A tryptophan on a helix, next to a short stretch of β-strand, marked the site studied here on inositol monophosphatase from Pseudomonadota. The binder was a nanobody, numbered sequentially along its chain and not by an antibody scheme. All structures, and the effects of every sequence change, were computed rather than measured.

Target sequence: MSTTGSQPSQSSEPTQLLHLVFGGELTSLEGITFRDLSKLDIVGIFPDYASAAMAWKAKAQQTVDSALTRYFIVHLHKLLQP

Starting nanobody: QVQLQESGGGLVQPGGSLRLSCAASGSIFSFDRVGWYRQVPGKERELVATIYSGGGTYFADSARGRFTISRGNAKNTVYLQMNNLKPEDTAVYYCWSLGDPESPEPTWGQGTQVTVSS

Predicted complex (target, then binder):
Amino acid sequence: MSTTGSQPSQSSEPTQLLHLVFGGELTSLEGITFRDLSKLDIVGIFPDYASAAMAWKAKAQQTVDSALTRYFIVHLHKLLQP
Amino acid sequence: QVQLQESGGGLVQPGGSLRLSCAASGSIFSFDRVGWYRQVPGKERELVATIYSGGGTYFADSARGRFTISRGNAKNTVYLQMNNLKPEDTAVYYCWSLGDPESPEPTWGQGTQVTVSS
């Protein structure tokens, strides 16, 4: 990302590497079957792993009282290649 | 890569106490939570207690008020303190962990037997 500073030779923006963060209540922590797909929490799509990881960590900490709730990071950029 | 080793199981009378330990080895890239399941032969595994990387804890109803879960500081160890044990607590206790958010598979220890009998 270009800043307001004086760096005229900087020519590229960071590559967007889309990451999906989502979660919900699983039927078991041994798998990835959700109890109710209509209640999935789609947290968002983020432009890099660092921002996705921050969102993931916040959601995981917010849901510690729900033993079977788990959040994931999916690397969409690996699936949506030009 | 991550390996979990339980210890501290044994035979105890009703009302007694045991402290289980779970030592992690290998690399843990980012763990979501670590905790304890137990299994009685012929039944499905039952979640007992969990501690999250941020320090939050969860207890099953059967354990709440009697068990506590904590982390050792520099040892990469998780403890389950079990007090006022009952015959219904007899089971194999497994340490387990969930790793980073990209990998769905839990890691399991080999289990340690806890027997509560009069």
């Amino acid at each position: 990302m270009s800043t307001t500073g004086s760096q005229p030779s900087q020519s590229s923006e960071p590559t967007q590497l889309l990451h999906l963060v989502f979660g919900g209540e699983l039927t078991s922590l041994e798998g990835i079957t959700f109890r109710d797909l209509s209640k999935l929490d789609i947290v968002g799509i983020f432009p890099d792993y660092a921002s996705a990881a921050m969102a993931w960590k916040a959601k995981a900490q917010q849901t510690v009282d729900s033993a079977l709730t788990r959040y994931f990071i999916v690397h969409l950029h690996k699936l949506l290649q030009p | 890569q991550v390996q979990l080793q339980e210890s501290g199981g044994g035979l105890v009378q009703p009302g007694g106490s045991l402290r289980l330990s779970c030592a992690a080895s290998g690399s843990i890239f980012s763990f979501d939570r670590v905790g304890w399941y137990r299994q009685v032969p012929g039944k499905e595994r039952e979640l007992v207690a969990t501690i999250y990387s941020g320090g939050g804890t969860y207890f099953a109803d059967s354990a709440r008020g009697r068990f506590t879960i904590s982390r050792g500081n520099a040892k990469n160890t998780v403890y389950l303190q079990m007090n006022n044990l009952k015959p219904e607590d007899t089971a194999v206790y497994y340490c387990w962990s969930l790793g980073d958010p990209e990998s769905p598979e839990p890691t399991w220890g080999q289990g340690t037997q806890v027997t509560v009998s009069s």

In the starting model, the binder's CDR3 lay against target Arg70 to His75, while its CDR1 met the tryptophan, Trp56, and its CDR2 reached Val64 and Ala67. Each round was compared with the best design so far, called the template.

The first round combined Y52V, Y58L and S103F, and the prediction was unfavorable. The two CDR2 tyrosines had rested on target Val64 and Ala67, and the backbone of binder Ser103 had hydrogen-bonded to target Arg70. The variant could not be placed reliably, and no one swap could be blamed.

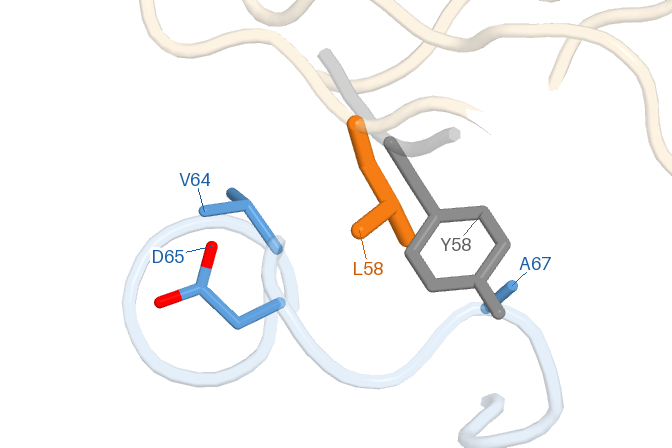
Y58L near target Val64, Asp65 and Ala67, with the old side chain gray, the new one orange and target residues blue. These views use one predicted model apiece and draw its polar contacts as dashes; a bond that most other predictions lack is treated as absent in the text.

R33G, G54S and L98A together greatly weakened predicted affinity. Binder Arg33 had hydrogen-bonded to the backbone of target Ala67 and Thr69, Leu98 had packed against target Leu29 and Arg70, and Gly54 had only grazed the surface. Stripping two interface side chains plausibly explained why no dependable complex emerged.

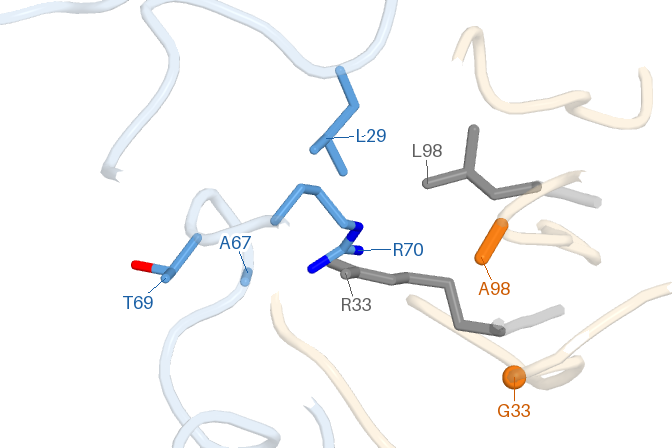
R33G and L98A with target Leu29, Ala67, Thr69 and Arg70.

The modelled effect of D32Y was to weaken binding. The new CDR1 tyrosine kept the aspartate's contact with target Trp56 and added Ala60, but binder Pro101 lost target Phe72 and binder Pro106 lost target Glu30. The bulky ring may have nudged CDR3 out of place.

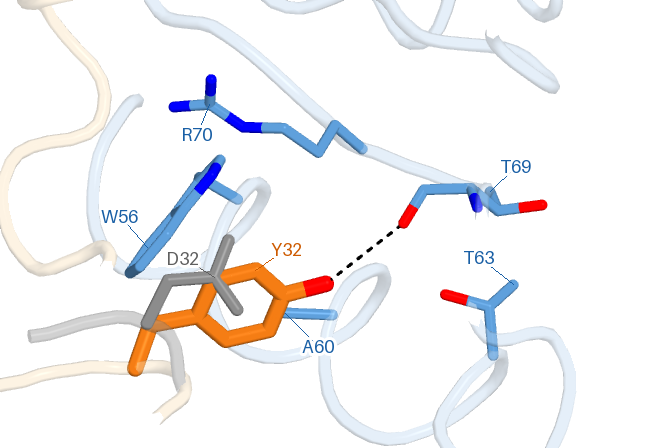
D32Y beside target Trp56 and Ala60.

Y52I with P101A was predicted to disfavor complex formation. Binder Ile52 added target Gln61 to the existing Val64 contact. Ala101 kept the proline's packing on target Trp56, Phe72 and Ile73 and its backbone bond to Ile73, although binder Pro106 left Glu30. Losing proline's rigidity might have mattered, but the swaps were not separated.

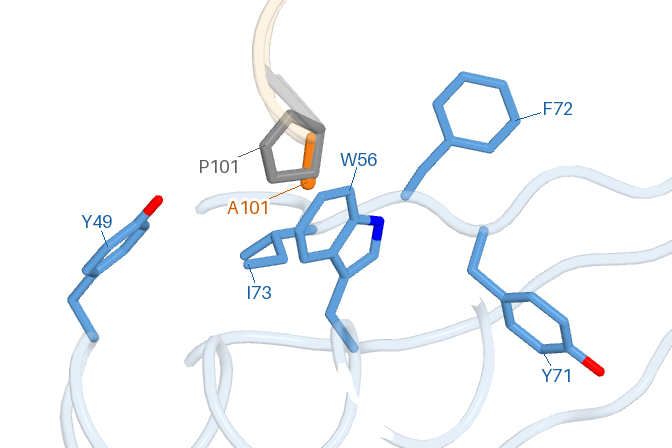
P101A among target Trp56, Phe72 and Ile73.

For L98V with P101Y, the prediction was strongly unfavorable. One swap shortened the side chain lying on target Leu29 and Arg70, and the other put a large ring where proline had fitted against Trp56 and the strand. No trustworthy arrangement remained in which to trace contacts.

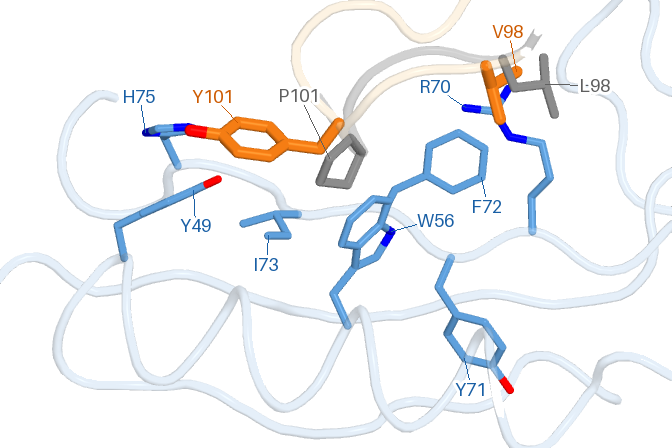
P101Y and L98V with target Trp56, Arg70, Phe72 and Ile73.

P104F left predicted affinity about as it was, and was not kept. The phenylalanine retained the packing on target Ile32 and the backbone bond to Arg70, and also reached Gly31. This part of CDR3 apparently had room for a larger hydrophobic group.

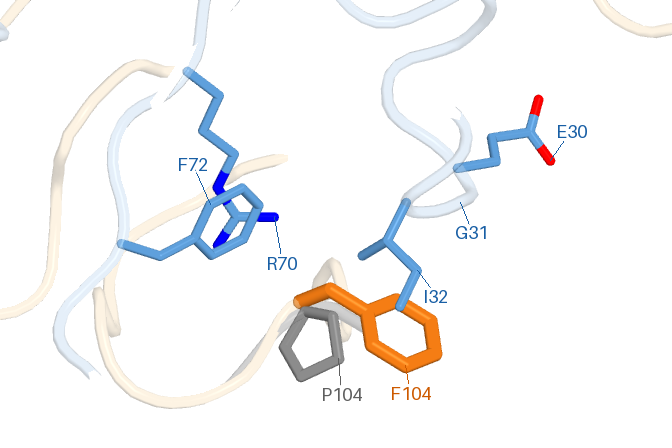
P104F near target Gly31, Ile32 and Arg70.

What Y52G and P101Y did to modelled binding was weaken it. Glycine removed the ring covering target Val64, while tyrosine again replaced the compact proline beside Trp56. The binder's position became uncertain, and either swap could have been responsible.

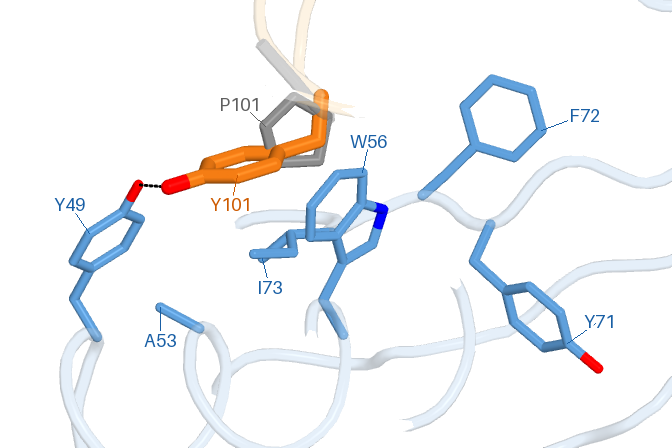
P101Y with target Tyr49, Trp56, Phe72 and Ile73.

V34M and G54N likely disfavored complex formation in the model. Binder Val34 had made no stable target contact and Gly54 had merely brushed target Gln61, so the original contacts did not explain why the variant lacked a well-defined binding mode.

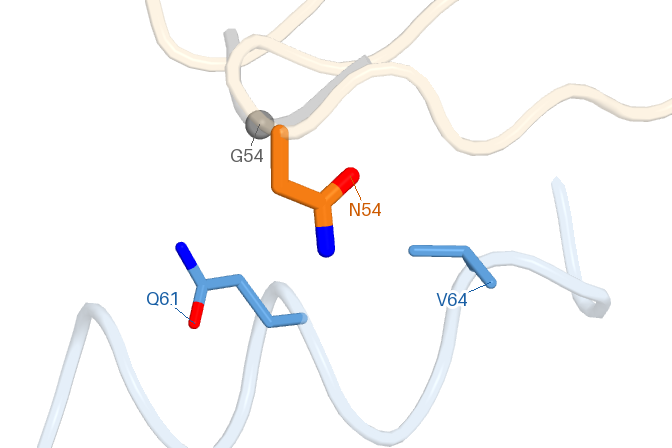
G54N near target Gln61 and Val64.

The computed effect of D32E with P104I was favorable, and the pair entered the template. Binder Glu32 still lay on target Trp56, while Ile104 kept the Arg70 backbone bond and covered target Gly31 as well as Ile32. Phenylalanine had made those same contacts without benefit, so the gain could have come from the longer acid, isoleucine's branched shape, or both.

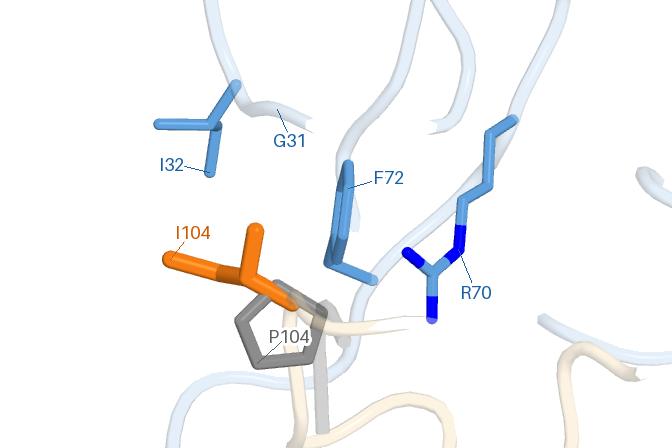
P104I with target Gly31, Ile32 and Arg70.

Y52H alone lowered predicted affinity. The histidine kept the contact with target Val64, touched Ala60 and Gln61, and hydrogen-bonded to the Ala60 backbone. These additions did not account for the decline, and showed that a wider set of contacts need not make a better design.

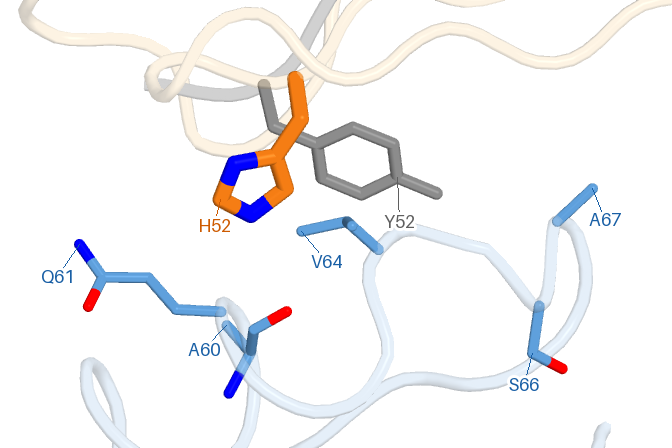
Y52H near target Ala60, Gln61 and Val64.

L98I left modelled binding essentially unchanged, and leucine was retained. In this template binder Leu98 packed only against target Arg70, and isoleucine did likewise. An aliphatic side chain of equal size seemed to serve equally well.

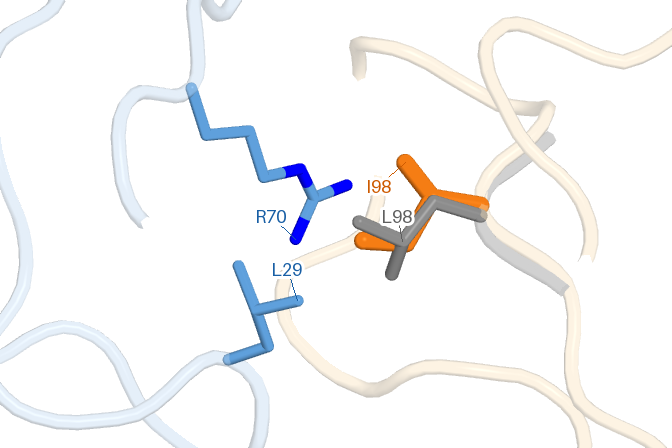
L98I beside target Leu29 and Arg70.

S103E, E105H and P106K were expected to disfavor the complex. Binder Lys106 turned a packing contact with target Glu30 into a salt bridge, and binder Glu32 gained one with Arg70. Glu103 kept its backbone bond to Arg70, while His105 lost a marginal touch on Glu30. Exposed charge pairs often contribute little, and these perhaps failed to offset the loss of a loop-stiffening proline.

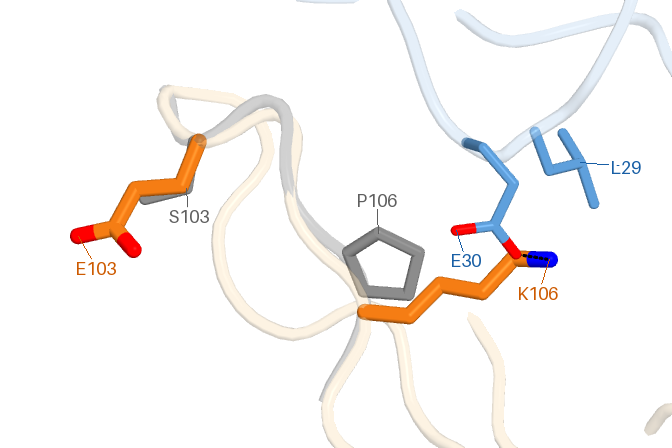
P106K and S103E with target Leu29 and Glu30.

The prediction for S53K, Y58R and L98F was markedly unfavorable. Binder Ser53 had skimmed target Lys57, Tyr58 had lain on Ala67 and Leu98 on Arg70. Two new positive charges in CDR2, one near a target lysine, and a bulkier residue at 98 were all possible causes, since no reliable complex was found.

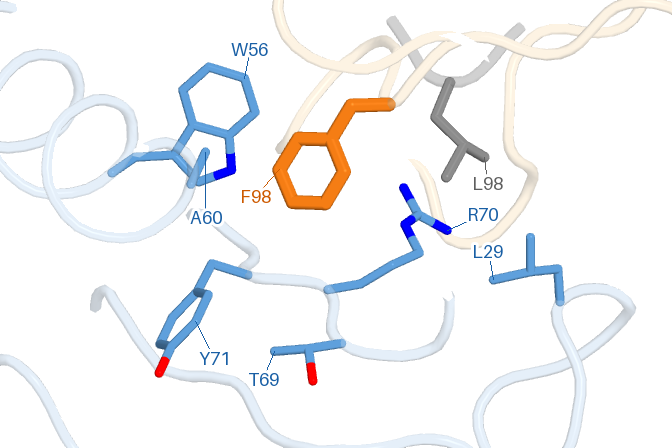
L98F among target Leu29, Trp56 and Arg70.

P101Y with I104Q sharply reduced predicted affinity. Besides enlarging the residue against target Trp56, this put a polar amide where isoleucine had covered target Gly31 and Ile32. As in the earlier rounds carrying Tyr101, the binder found no convincing placement.

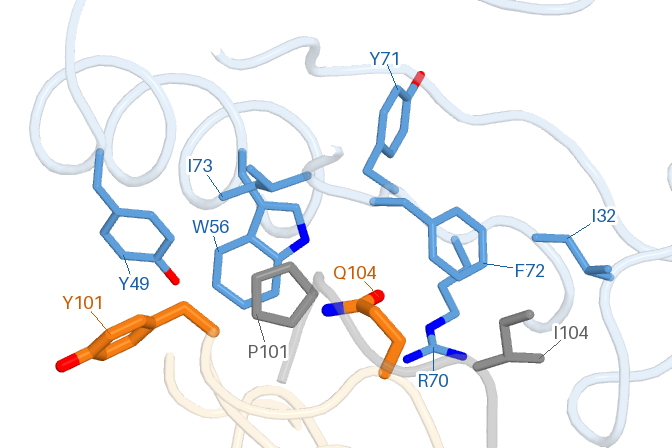
P101Y and I104Q laid onto the earlier design's pose, with target Ile32, Trp56, Arg70 and Phe72.

Y52H, G99A and D100G together strengthened modelled binding, and all three were carried forward. Binder His52 packed only on target Val64, Ala99 gave up the glycine's faint touch on Trp56, and Gly100 preserved the backbone bond to Arg70. Binder Glu32 gained a salt bridge with that arginine. Because Y52H alone had been unfavorable, the CDR3 swaps probably mattered, perhaps by removing a competing acid or letting the loop resettle.

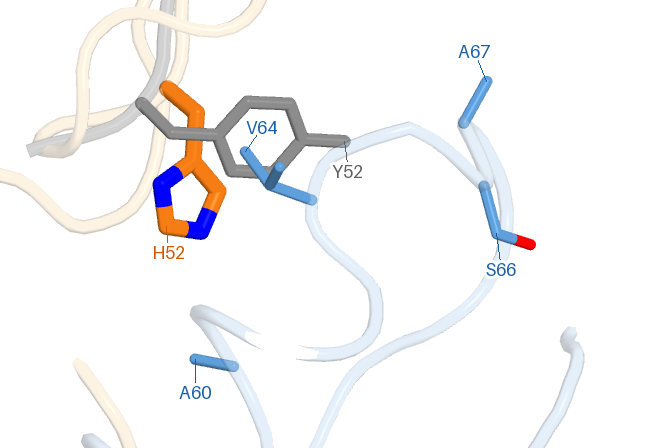
Y52H with target Ala60, Val64 and Ala67.

R33Q, L98Y and S103P were predicted to disfavor complex formation strongly. They altered the binder arginine that bonded to the backbone of target Ala67 and Thr69, the leucine on Arg70, and a serine whose backbone bonded to Arg70. Proline also restricts the main chain, but with the docking unresolved, the causes could not be told apart.

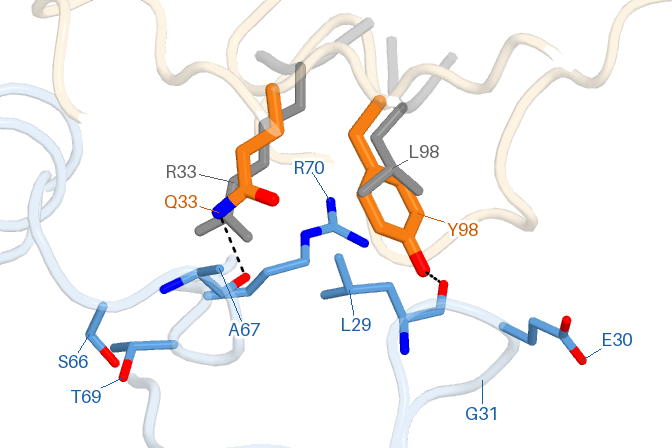
R33Q and L98Y with target Ala67, Thr69 and Arg70.

Y58M with P101W was highly unfavorable in the model. Methionine replaced the ring on target Ala67, and tryptophan replaced the proline against Trp56, Phe72 and Ile73. No credible complex resulted, consistent with there being little room for an aromatic residue at binder position 101.

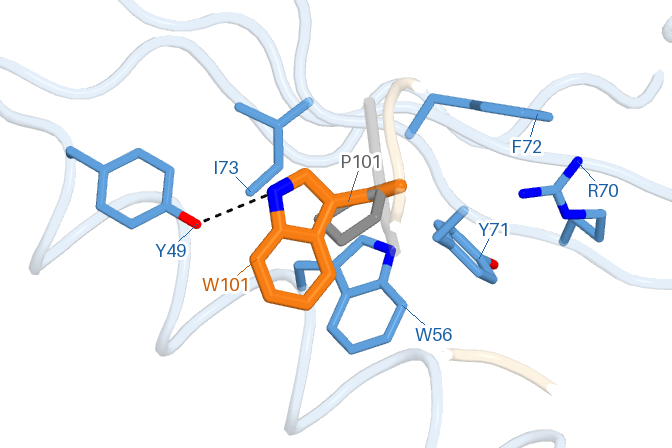
P101W among target Trp56, Phe72 and Ile73.

G56L improved predicted affinity and joined the template. Binder Gly56, in CDR2, had scarcely reached target Val64, whereas leucine packed against it. As the only swap in its round it could be credited directly, most likely for covering more of a hydrophobic side chain.

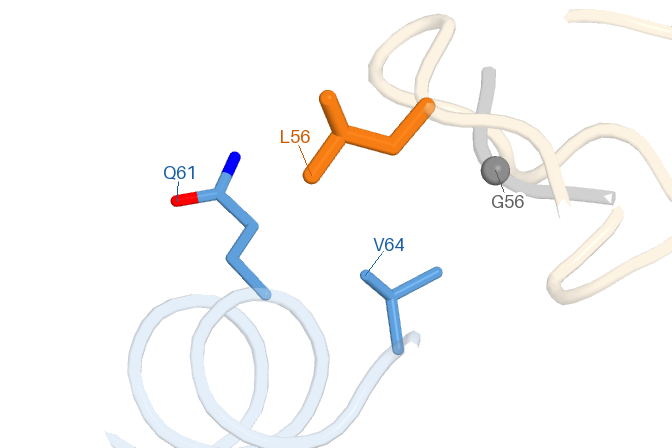
G56L near target Gln61 and Val64.

What Y58W, P101S and E102I did to computed binding was weaken it greatly. Binder Trp58 kept the tyrosine's contacts with target Asp65 and Ala67, but Ser101 lost Phe72. Ile102 touched only Ile73, forfeiting the glutamate's packing and hydrogen bonds with target Tyr49 and His75. These CDR3 losses seemed the likelier cause.

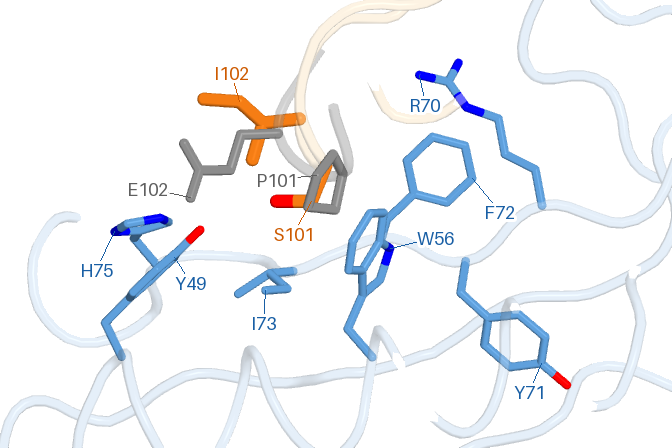
P101S and E102I with target Tyr49, Trp56, Phe72, Ile73 and His75.

The best design was therefore the template carrying D32E, Y52H, G56L, G99A, D100G and P104I. Its interface was modelled with confidence, and its predicted binding was far better than that of the starting nanobody.

Final nanobody: QVQLQESGGGLVQPGGSLRLSCAASGSIFSFERVGWYRQVPGKERELVATIHSGGLTYFADSARGRFTISRGNAKNTVYLQMNNLKPEDTAVYYCWSLAGPESIEPTWGQGTQVTVSS

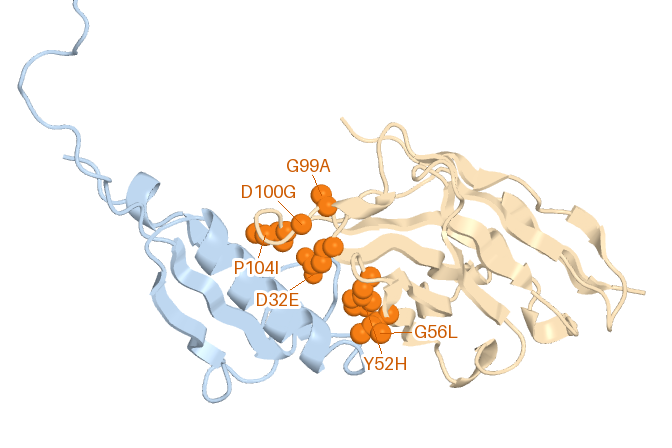
The final complex, with the target pale blue, the binder pale orange and side chains differing from the start as orange spheres.

Overall, the predictions favored a CDR3 held against the target strand, with the backbone of binder residues 100, 103 and 104 bonded to Arg70. They favored a compact proline at 101 against target Trp56, Phe72 and Ile73, and glutamate at 102 for the polar groups of Tyr49 and His75, although neither was changed in isolation. Leucine or isoleucine suited binder position 98, and a hydrophobic residue suited 104. In CDR1, the best design paired Glu32 with target Arg70 and kept Arg33 on the backbone of Ala67 and Thr69. In CDR2, it covered target Val64 with His52 and Leu56, the latter being the only gain traced to a single swap, and kept Tyr58 on Asp65 and Ala67. Binder Trp96, Pro106 and Trp108 completed the interface at target Leu29 and Glu30.

The predictions argued against tyrosine at binder position 32 and, with the caution due to combined swaps, against aromatic residues at 98 or 101, a shorter side chain at 98, and replacing Arg33 or Tyr58. An added hydrogen bond or salt bridge was not in itself enough to improve predicted binding.